# Varying a nanobody against a molluscan homeodomain-only protein

The target is a homeodomain-only protein from a mollusc, and the sequence used here may represent just one domain of it. The binding site is a largely helical surface with an adjoining loop.

Target sequence: MSVSNANIQAQLTPSTRLPKIKEDQERVLQSNFSSNRNPTDLDQTLIAAEAGLSEEDVKLWYQHRLACWRQQQGLPANSRSIMD

The binder is a nanobody (VHH) of 122 residues, with this starting sequence: EVQLVESGGGLVQPGGSLTLSCAASGFILSIYDMAWYRQAPGKKRELVAGISIFGTTRYADSVKGRFTISRDNAKNSVYLQMNSLRAEDTAVYYCAASSDGPATRESDFDYWGQGTLVTVSS

Modelled complex:
């Protein structure tokens, strides 16, 4: 159960809904993901400023990237939510 | 048992076109950064084109406007459309996948195919 410690809900996103990311922006995002796969809301704000992206796009990127990472580890891509 | 298998190479005249394919088995291609590299005789292997899991593409300056990388997740394959081919494009072309992290350098790619030969000759 990943409720209180999960700042990002892993979620595969169809390719047509993924944010448009320039090469330099993606390098910033990947670098931050490598050091922090569970960014807080504040982390996401700072990452957005660094990459020149909206916070919404950073969150969507992280949700999808984390889902891909989970599948690479042999886990289900999407994380579950226990709160609604 | 991860495998990348390139196909579509061959002999083509200058100005011609070829489509290279890379089929993945043993893993889901859509969750990896993918790239095409090439190596001509006596030269270092060089990036040709890359595509991220988010669909962001990049190209070597020498191929921009002539080559297009694309990915078909349903077929678990990546493609390289090569148009307006030149003698300088003659090389063995390799498909590569990154297992984790930013795929900005050759060393970031952990999985490699055996290559397919493209020869551009009159």
């Amino acid at each position: 159960m990943s409720v209180s410690n999960a700042n990002i809900q892993a979620q595969l996103t169809p390719s047509t809904r993924l944010p448009k990311i320039k090469e330099d922006q993606e390098r910033v995002l990947q670098s931050n993901f490598s050091s922090n796969r569970n960014p807080t809301d504040l982390d996401q704000t700072l990452i957005a400023a660094e990459a020149g992206l909206s916070e919404e796009d950073v969150k969507l990127w992280y949700q999808h990237r984390l889902a891909c990472w989970r599948q690479q580890q042999g886990l289900p891509a999407n994380s579950r939510s226990i709160m609604d | 048992e991860v495998q990348l298998v390139e196909s579509g190479g061959g002999l083509v005249q200058p100005g011609g076109s070829l489509t290279l394919s890379c089929a993945a088995s043993g893993f889901i291609l859509s969750i990896y950064d993918m790239a095409w590299y090439r190596q001509a005789p006596g030269k270092k292997r060089e990036l040709v084109a890359g595509i991220s899991i988010f669909g962001t593409t990049r190209y070597a300056d020498s191929v921009k406007g002539r080559f297009t990388i694309s990915r078909d997740n349903a077929k678990n394959s990546v493609y390289l459309q090569m148009n307006s081919l030149r003698a300088e494009d003659t090389a063995v072309y390799y498909c590569a996948a990154s297992s984790d992290g930013p795929a900005t350098r050759e060393s970031d790619f952990d999985y490699w195919g055996q290559g397919t030969l493209v020869t551009v000759s009159s």

Residues are numbered sequentially along each chain, without an antibody numbering scheme. The target's helices contribute E23, E26, Q30, W61, H64, R65, C68, Q71 and Q72 to the site, and the loop adds L18, I21 and K22. The nanobody faces them with its three variable loops, CDR1, CDR2 and CDR3.

All structures and binding changes described here are computed predictions, not experimental observations. Each round makes one change to the parent sequence, meaning the best design so far, and is judged against it.

## Round 1: D100Q

Binder D100, in CDR3, only grazes target R65. With D100Q on the binder, predicted binding goes up relative to the parent sequence.

Q100 makes the same marginal contact, so the contacts do not explain the gain. Removing a negative charge may help near a site that includes the acidic E23 and E26. D100Q is carried forward.

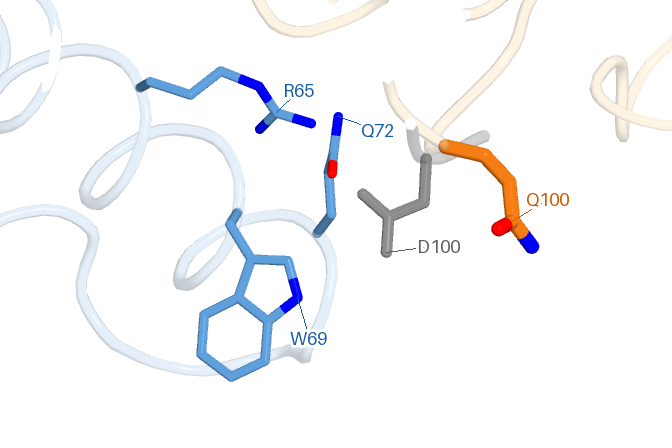
D100Q is shown with the old side chain in gray, the new one in orange, and target R65, W69 and Q72 in blue. Each close-up shows one of several predicted models, with close polar atoms joined by dashes; the text counts only contacts that most of the models share.

## Round 2: S99F

The neighboring CDR3 residue, S99, brushes target R65 and Q72. If the binder takes on S99F, its engagement with the target is predicted to be severely impaired.

The variant cannot be placed reliably on the target. A plausible reading is that a phenyl ring needs far more room than this serine occupies, and so displaces the loop. S99 stays.

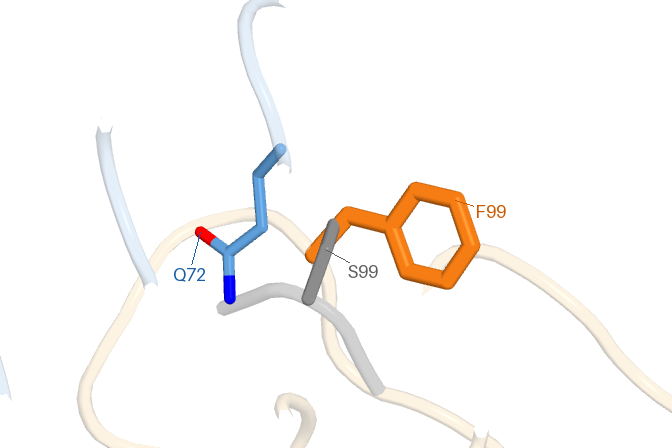
The binder's S99F change is shown with target Q72.

## Round 3: F54R

Binder F54, in CDR2, nestles among target L18, W61, H64 and R65. Carrying F54R, the binder is expected to attach much less firmly.

No dependable bound arrangement emerges. The leucine, the aromatic rings and the hydrocarbon stem of target R65 probably favor a flat, nonpolar partner, whereas arginine would bring a positive charge next to another. F54 is retained.

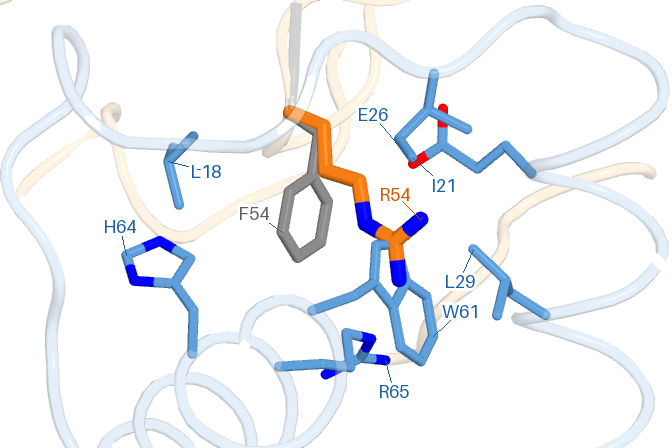
The F54R variant is laid onto the parent's pose, with target L18, I21, E26, L29, W61, H64 and R65 drawn.

## Round 4: I31Q

In CDR1, binder I31 rests against target C68, Q71 and Q72 and makes a backbone hydrogen bond to Q72. Swapped into the parent sequence, I31Q sharply impairs predicted binding.

The variant's position on the target is uncertain. Glutamine could in principle keep a backbone bond, so the likelier cause is the replacement of a compact, nonpolar side chain by a flexible, polar one that is costly to remove from water. The change is dropped.

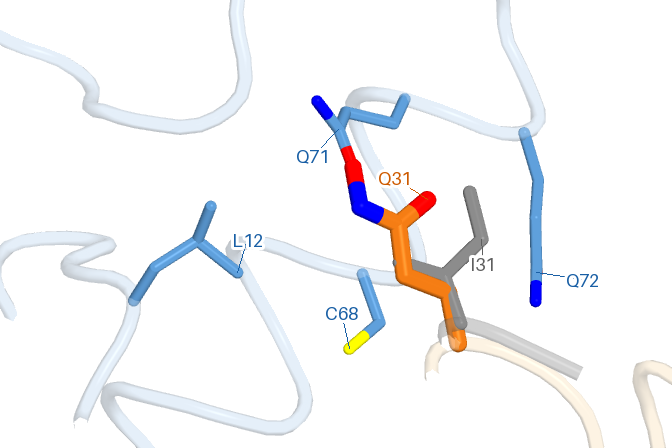
The binder's I31Q change is shown with target L12, C68, Q71 and Q72.

## Round 5: S99H

This round puts histidine in place of binder S99, which lies just within reach of target R65 and Q72. With S99H, computed binding falls far below that of the parent sequence.

There is no trustworthy model of the complex. Histidine is more polar than phenylalanine yet fares similarly, which suggests that ring bulk is the shared problem. Serine remains.

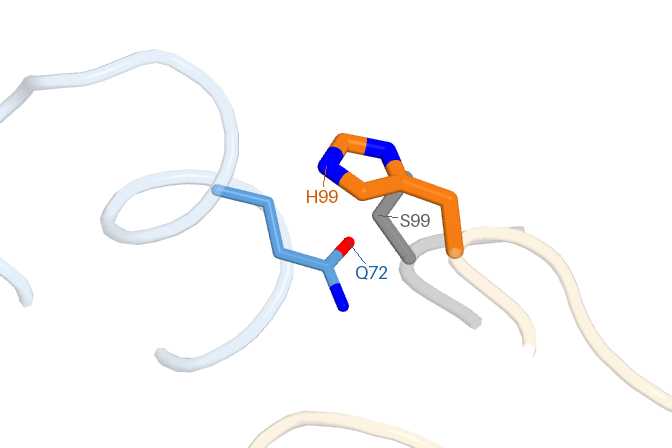
The binder's S99H change is shown with target Q72.

## Round 6: T57V

Binder T57, in CDR2, makes only glancing contact with target E23. If the binder takes on T57V, its engagement is predicted to be largely preserved.

V57 has no persistent target contact. Valine resembles threonine in shape but lacks its hydroxyl, so that group seems to contribute little here. The parent sequence is unchanged.

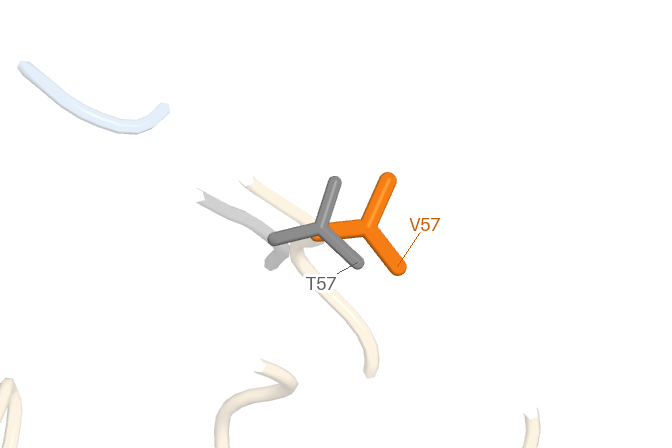
The binder's T57V change is shown, with no target residue near enough to draw.

## Round 7: S99T

S99T adds a methyl group to the CDR3 serine that skims target R65 and Q72. Carrying it, the binder is expected to attach less firmly, although the loss is smaller than with either ring.

T99 still grazes Q72 but no longer reaches R65. Since threonine keeps the hydroxyl, the results at this position point to limited space or a sensitive loop conformation, where even a small branch has a cost. S99 is kept.

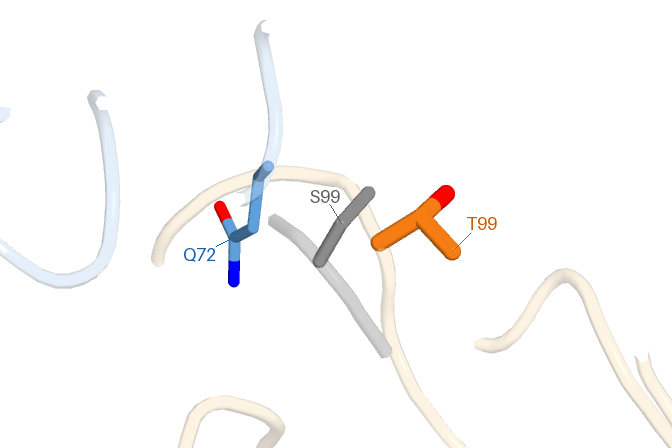
The binder's S99T change is shown with target Q72.

## Round 8: Y32F

Binder Y32, in CDR1, leans against target Q72. Introduced into the parent sequence, Y32F weakens predicted binding.

The modelled complex is too uncertain for new contacts to be read. Only the hydroxyl has been removed, so it may help to position the ring or suit the polar surroundings, although no hydrogen bond from it to the target is evident. Tyrosine stays.

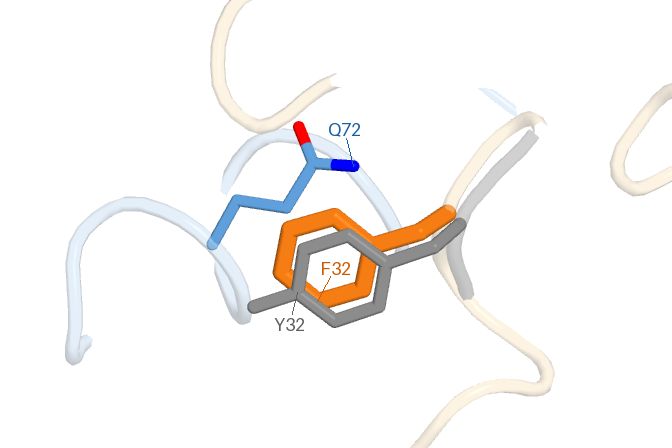
The binder's Y32F change is shown with target Q72.

## Round 9: I53T

Binder I53, in CDR2, sits against target R65 and C68. With I53T on the binder, predicted binding drops steeply.

No well-defined binding geometry is found. Threonine is branched like isoleucine but shorter and more polar, so it probably covers the cysteine and the nonpolar stem of the arginine poorly. The change is not kept.

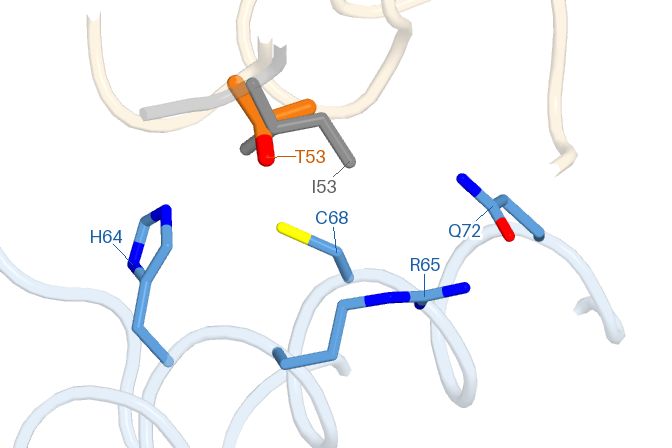
The binder's I53T change is shown with target H64, R65, C68 and Q72.

## Round 10: D108Q

Binder D108, in CDR3, has no lasting contact with the target. If the binder takes on D108Q, its engagement is predicted to be enhanced.

Q108 also lacks a regular partner on the target, but contacts appear elsewhere. Binder S99 gains a backbone hydrogen bond to target R65, and binder P102 settles against target E26. Binder R58 also comes near target R27, a potentially unfavorable pairing of positive charges.

The benefit therefore seems indirect, perhaps arising from a shift in CDR3 or from the reduced negative charge. D108Q joins D100Q in the parent sequence.

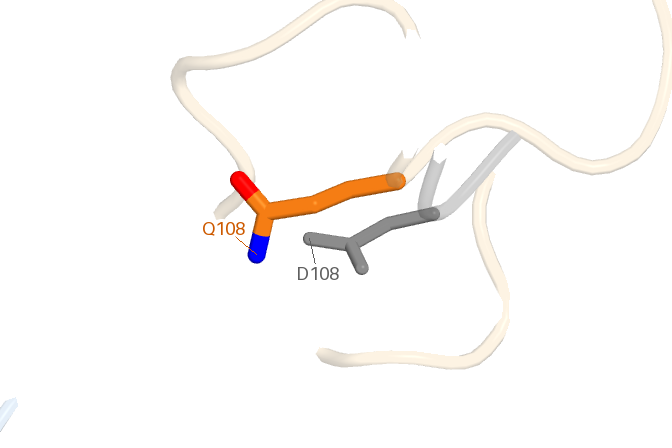
The binder's D108Q change is shown, with no target residue near enough to draw.

## Round 11: P102L

Binder P102, in CDR3, now lies against target E26 and Q30. Carrying P102L, the binder is expected to attach more firmly.

L102 makes no consistent target contact, so direct packing does not account for the result. Proline restricts the backbone, and replacing it may let CDR3 adopt a more suitable shape. P102L is carried forward.

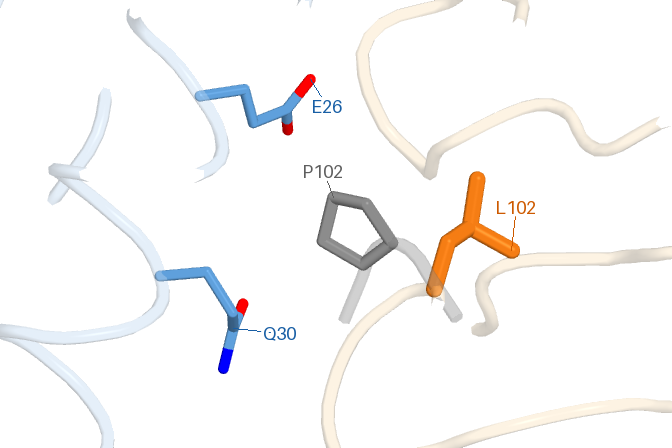
The binder's P102L change is shown with target E26 and Q30.

## Round 12: S52H

Binder S52, in CDR2, forms a hydrogen bond with target E26. Swapped into the parent sequence, S52H impairs computed binding.

H52 presses against E26 without that bond. In addition, binder T56 loses its own hydrogen bond to E26, and binder F54 loses its packing there. The larger ring apparently disrupts an arrangement in which small hydroxyl side chains share the target's carboxylate. S52 is retained.

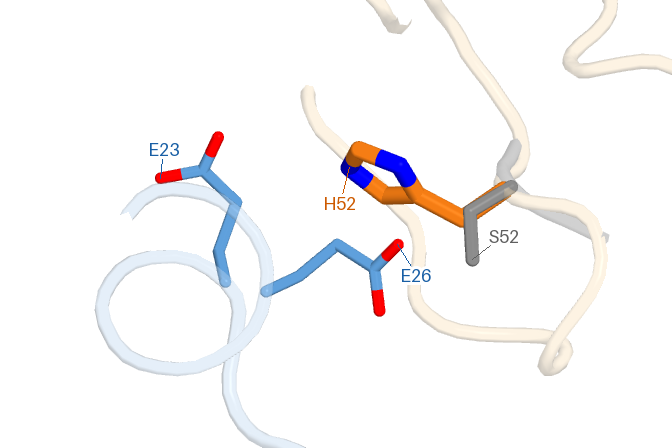
The binder's S52H change is shown with target E23 and E26.

## Round 13: R58Y

Binder R58, in CDR2, lies along target E23 and forms a salt bridge with it. With R58Y, predicted binding is about level with that of the parent sequence.

Y58 only brushes E23, and binder T56 loses its hydrogen bond to the backbone of target I21. Meanwhile, binder L102 gains packing against target E26 and R27. These gains may offset the losses, or the salt bridge may be worth little in competition with water. The parent sequence keeps R58.

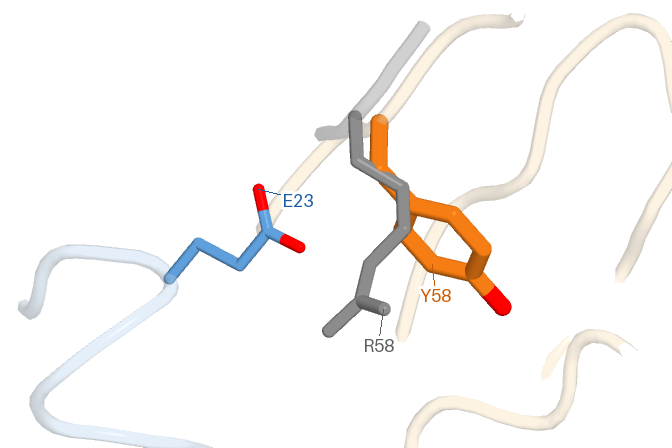
The binder's R58Y change is shown with target E23.

## Round 14: T56S

Binder T56, in CDR2, rests on target E23 and hydrogen bonds to target E26 and the backbone of target I21. If the binder takes on T56S, its modelled engagement is roughly preserved.

S56 keeps only the bond to E26, while binder R58 gains contact with target R27. This suggests that the hydroxyl's bond to E26 matters more than the threonine's other interactions. With no clear gain, T56 stays.

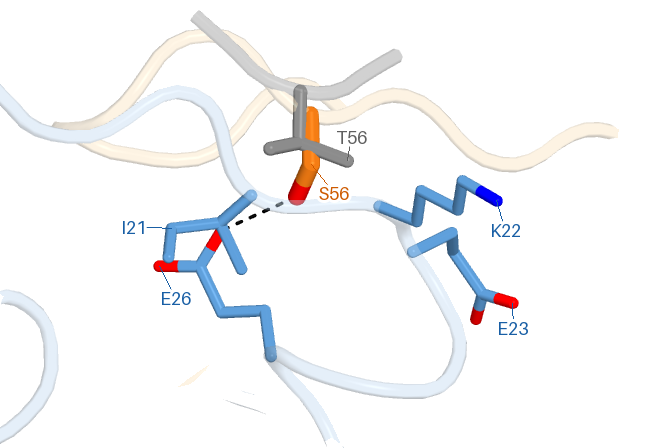
The binder's T56S change is shown with target I21, K22, E23 and E26.

## Round 15: Y32H

Y32H puts a smaller, more polar ring in place of the CDR1 tyrosine that lies against target Q72. Carrying it, the binder is predicted to attach far less firmly.

H32 scarcely reaches Q72. Binder S99 loses its backbone bond to target R65, and binder R58 its packing against target E23, although binder L102 gains contact with target E26 and R27. Such scattered effects suggest a shift in how the nanobody sits. Together with Y32F, this implies that both the large ring and its hydroxyl matter. Y32 is kept.

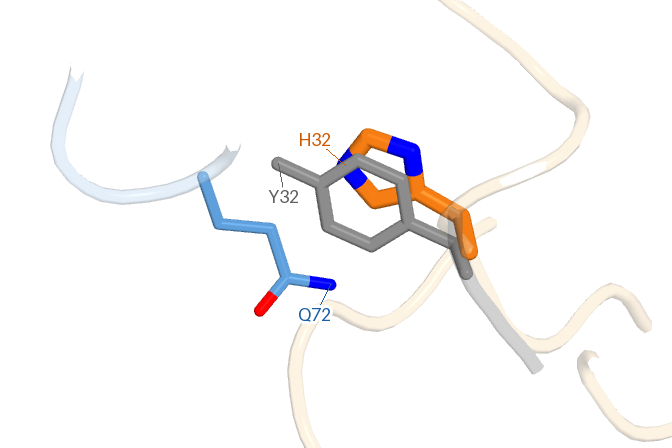
The binder's Y32H change is shown with target Q72.

## Round 16: T57K

T57K places a long, positively charged side chain at the CDR2 position that grazes target E23. Swapped into the parent sequence, it leaves predicted binding essentially unaltered.

K57 also only skims E23, forming no salt bridge despite the opposite charges. As valine is tolerated too, this side chain probably lies at the margin of the interface. The parent sequence keeps T57.

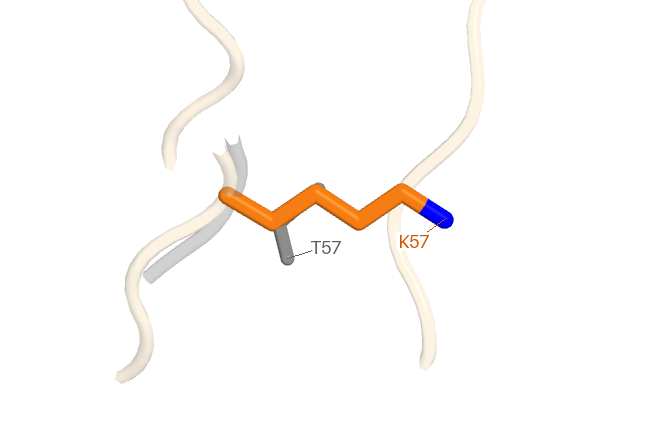
The binder's T57K change is shown, with no target residue near enough to draw.

## The design with D100Q, P102L and D108Q

The best design overall combines these three CDR3 changes. Its predicted binding is far better than that of the starting sequence, and its interface is modelled with confidence.

Final sequence: EVQLVESGGGLVQPGGSLTLSCAASGFILSIYDMAWYRQAPGKKRELVAGISIFGTTRYADSVKGRFTISRDNAKNSVYLQMNSLRAEDTAVYYCAASSQGLATRESQFDYWGQGTLVTVSS

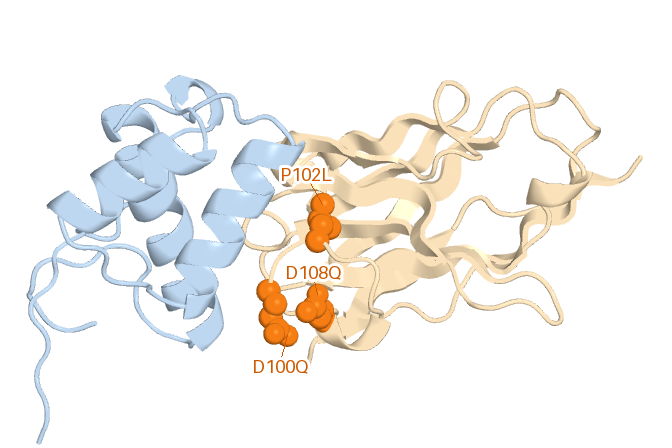
The whole final complex is shown with the target in pale blue, the binder in pale orange, and the side chains changed by D100Q, P102L and D108Q as orange spheres.

## What this target wants from a binder

The predictions favor nonpolar packing on the target helix that carries W61 through Q72. Binder I31 and I53 supply branched hydrocarbon around target C68, and binder F54 sets an aromatic ring among target L18, E26, W61, H64 and R65. Beside target Q72, binder position 32 does better with tyrosine than with phenylalanine or histidine.

At target E26, the models favor small hydroxyl side chains: serine at binder position 52, and threonine or serine at 56. Binder position 99, whose backbone bonds to target R65, also does best as serine. Binder positions 57 and 58 tolerate the replacements tried. Elsewhere in CDR3, glutamine is preferred to aspartate at 100 and 108, and leucine to proline at 102, probably for indirect reasons.

The predictions argue against polar or charged replacements at binder positions 31, 53 and 54, against trimming the tyrosine at 32, and against added bulk at 52 or 99.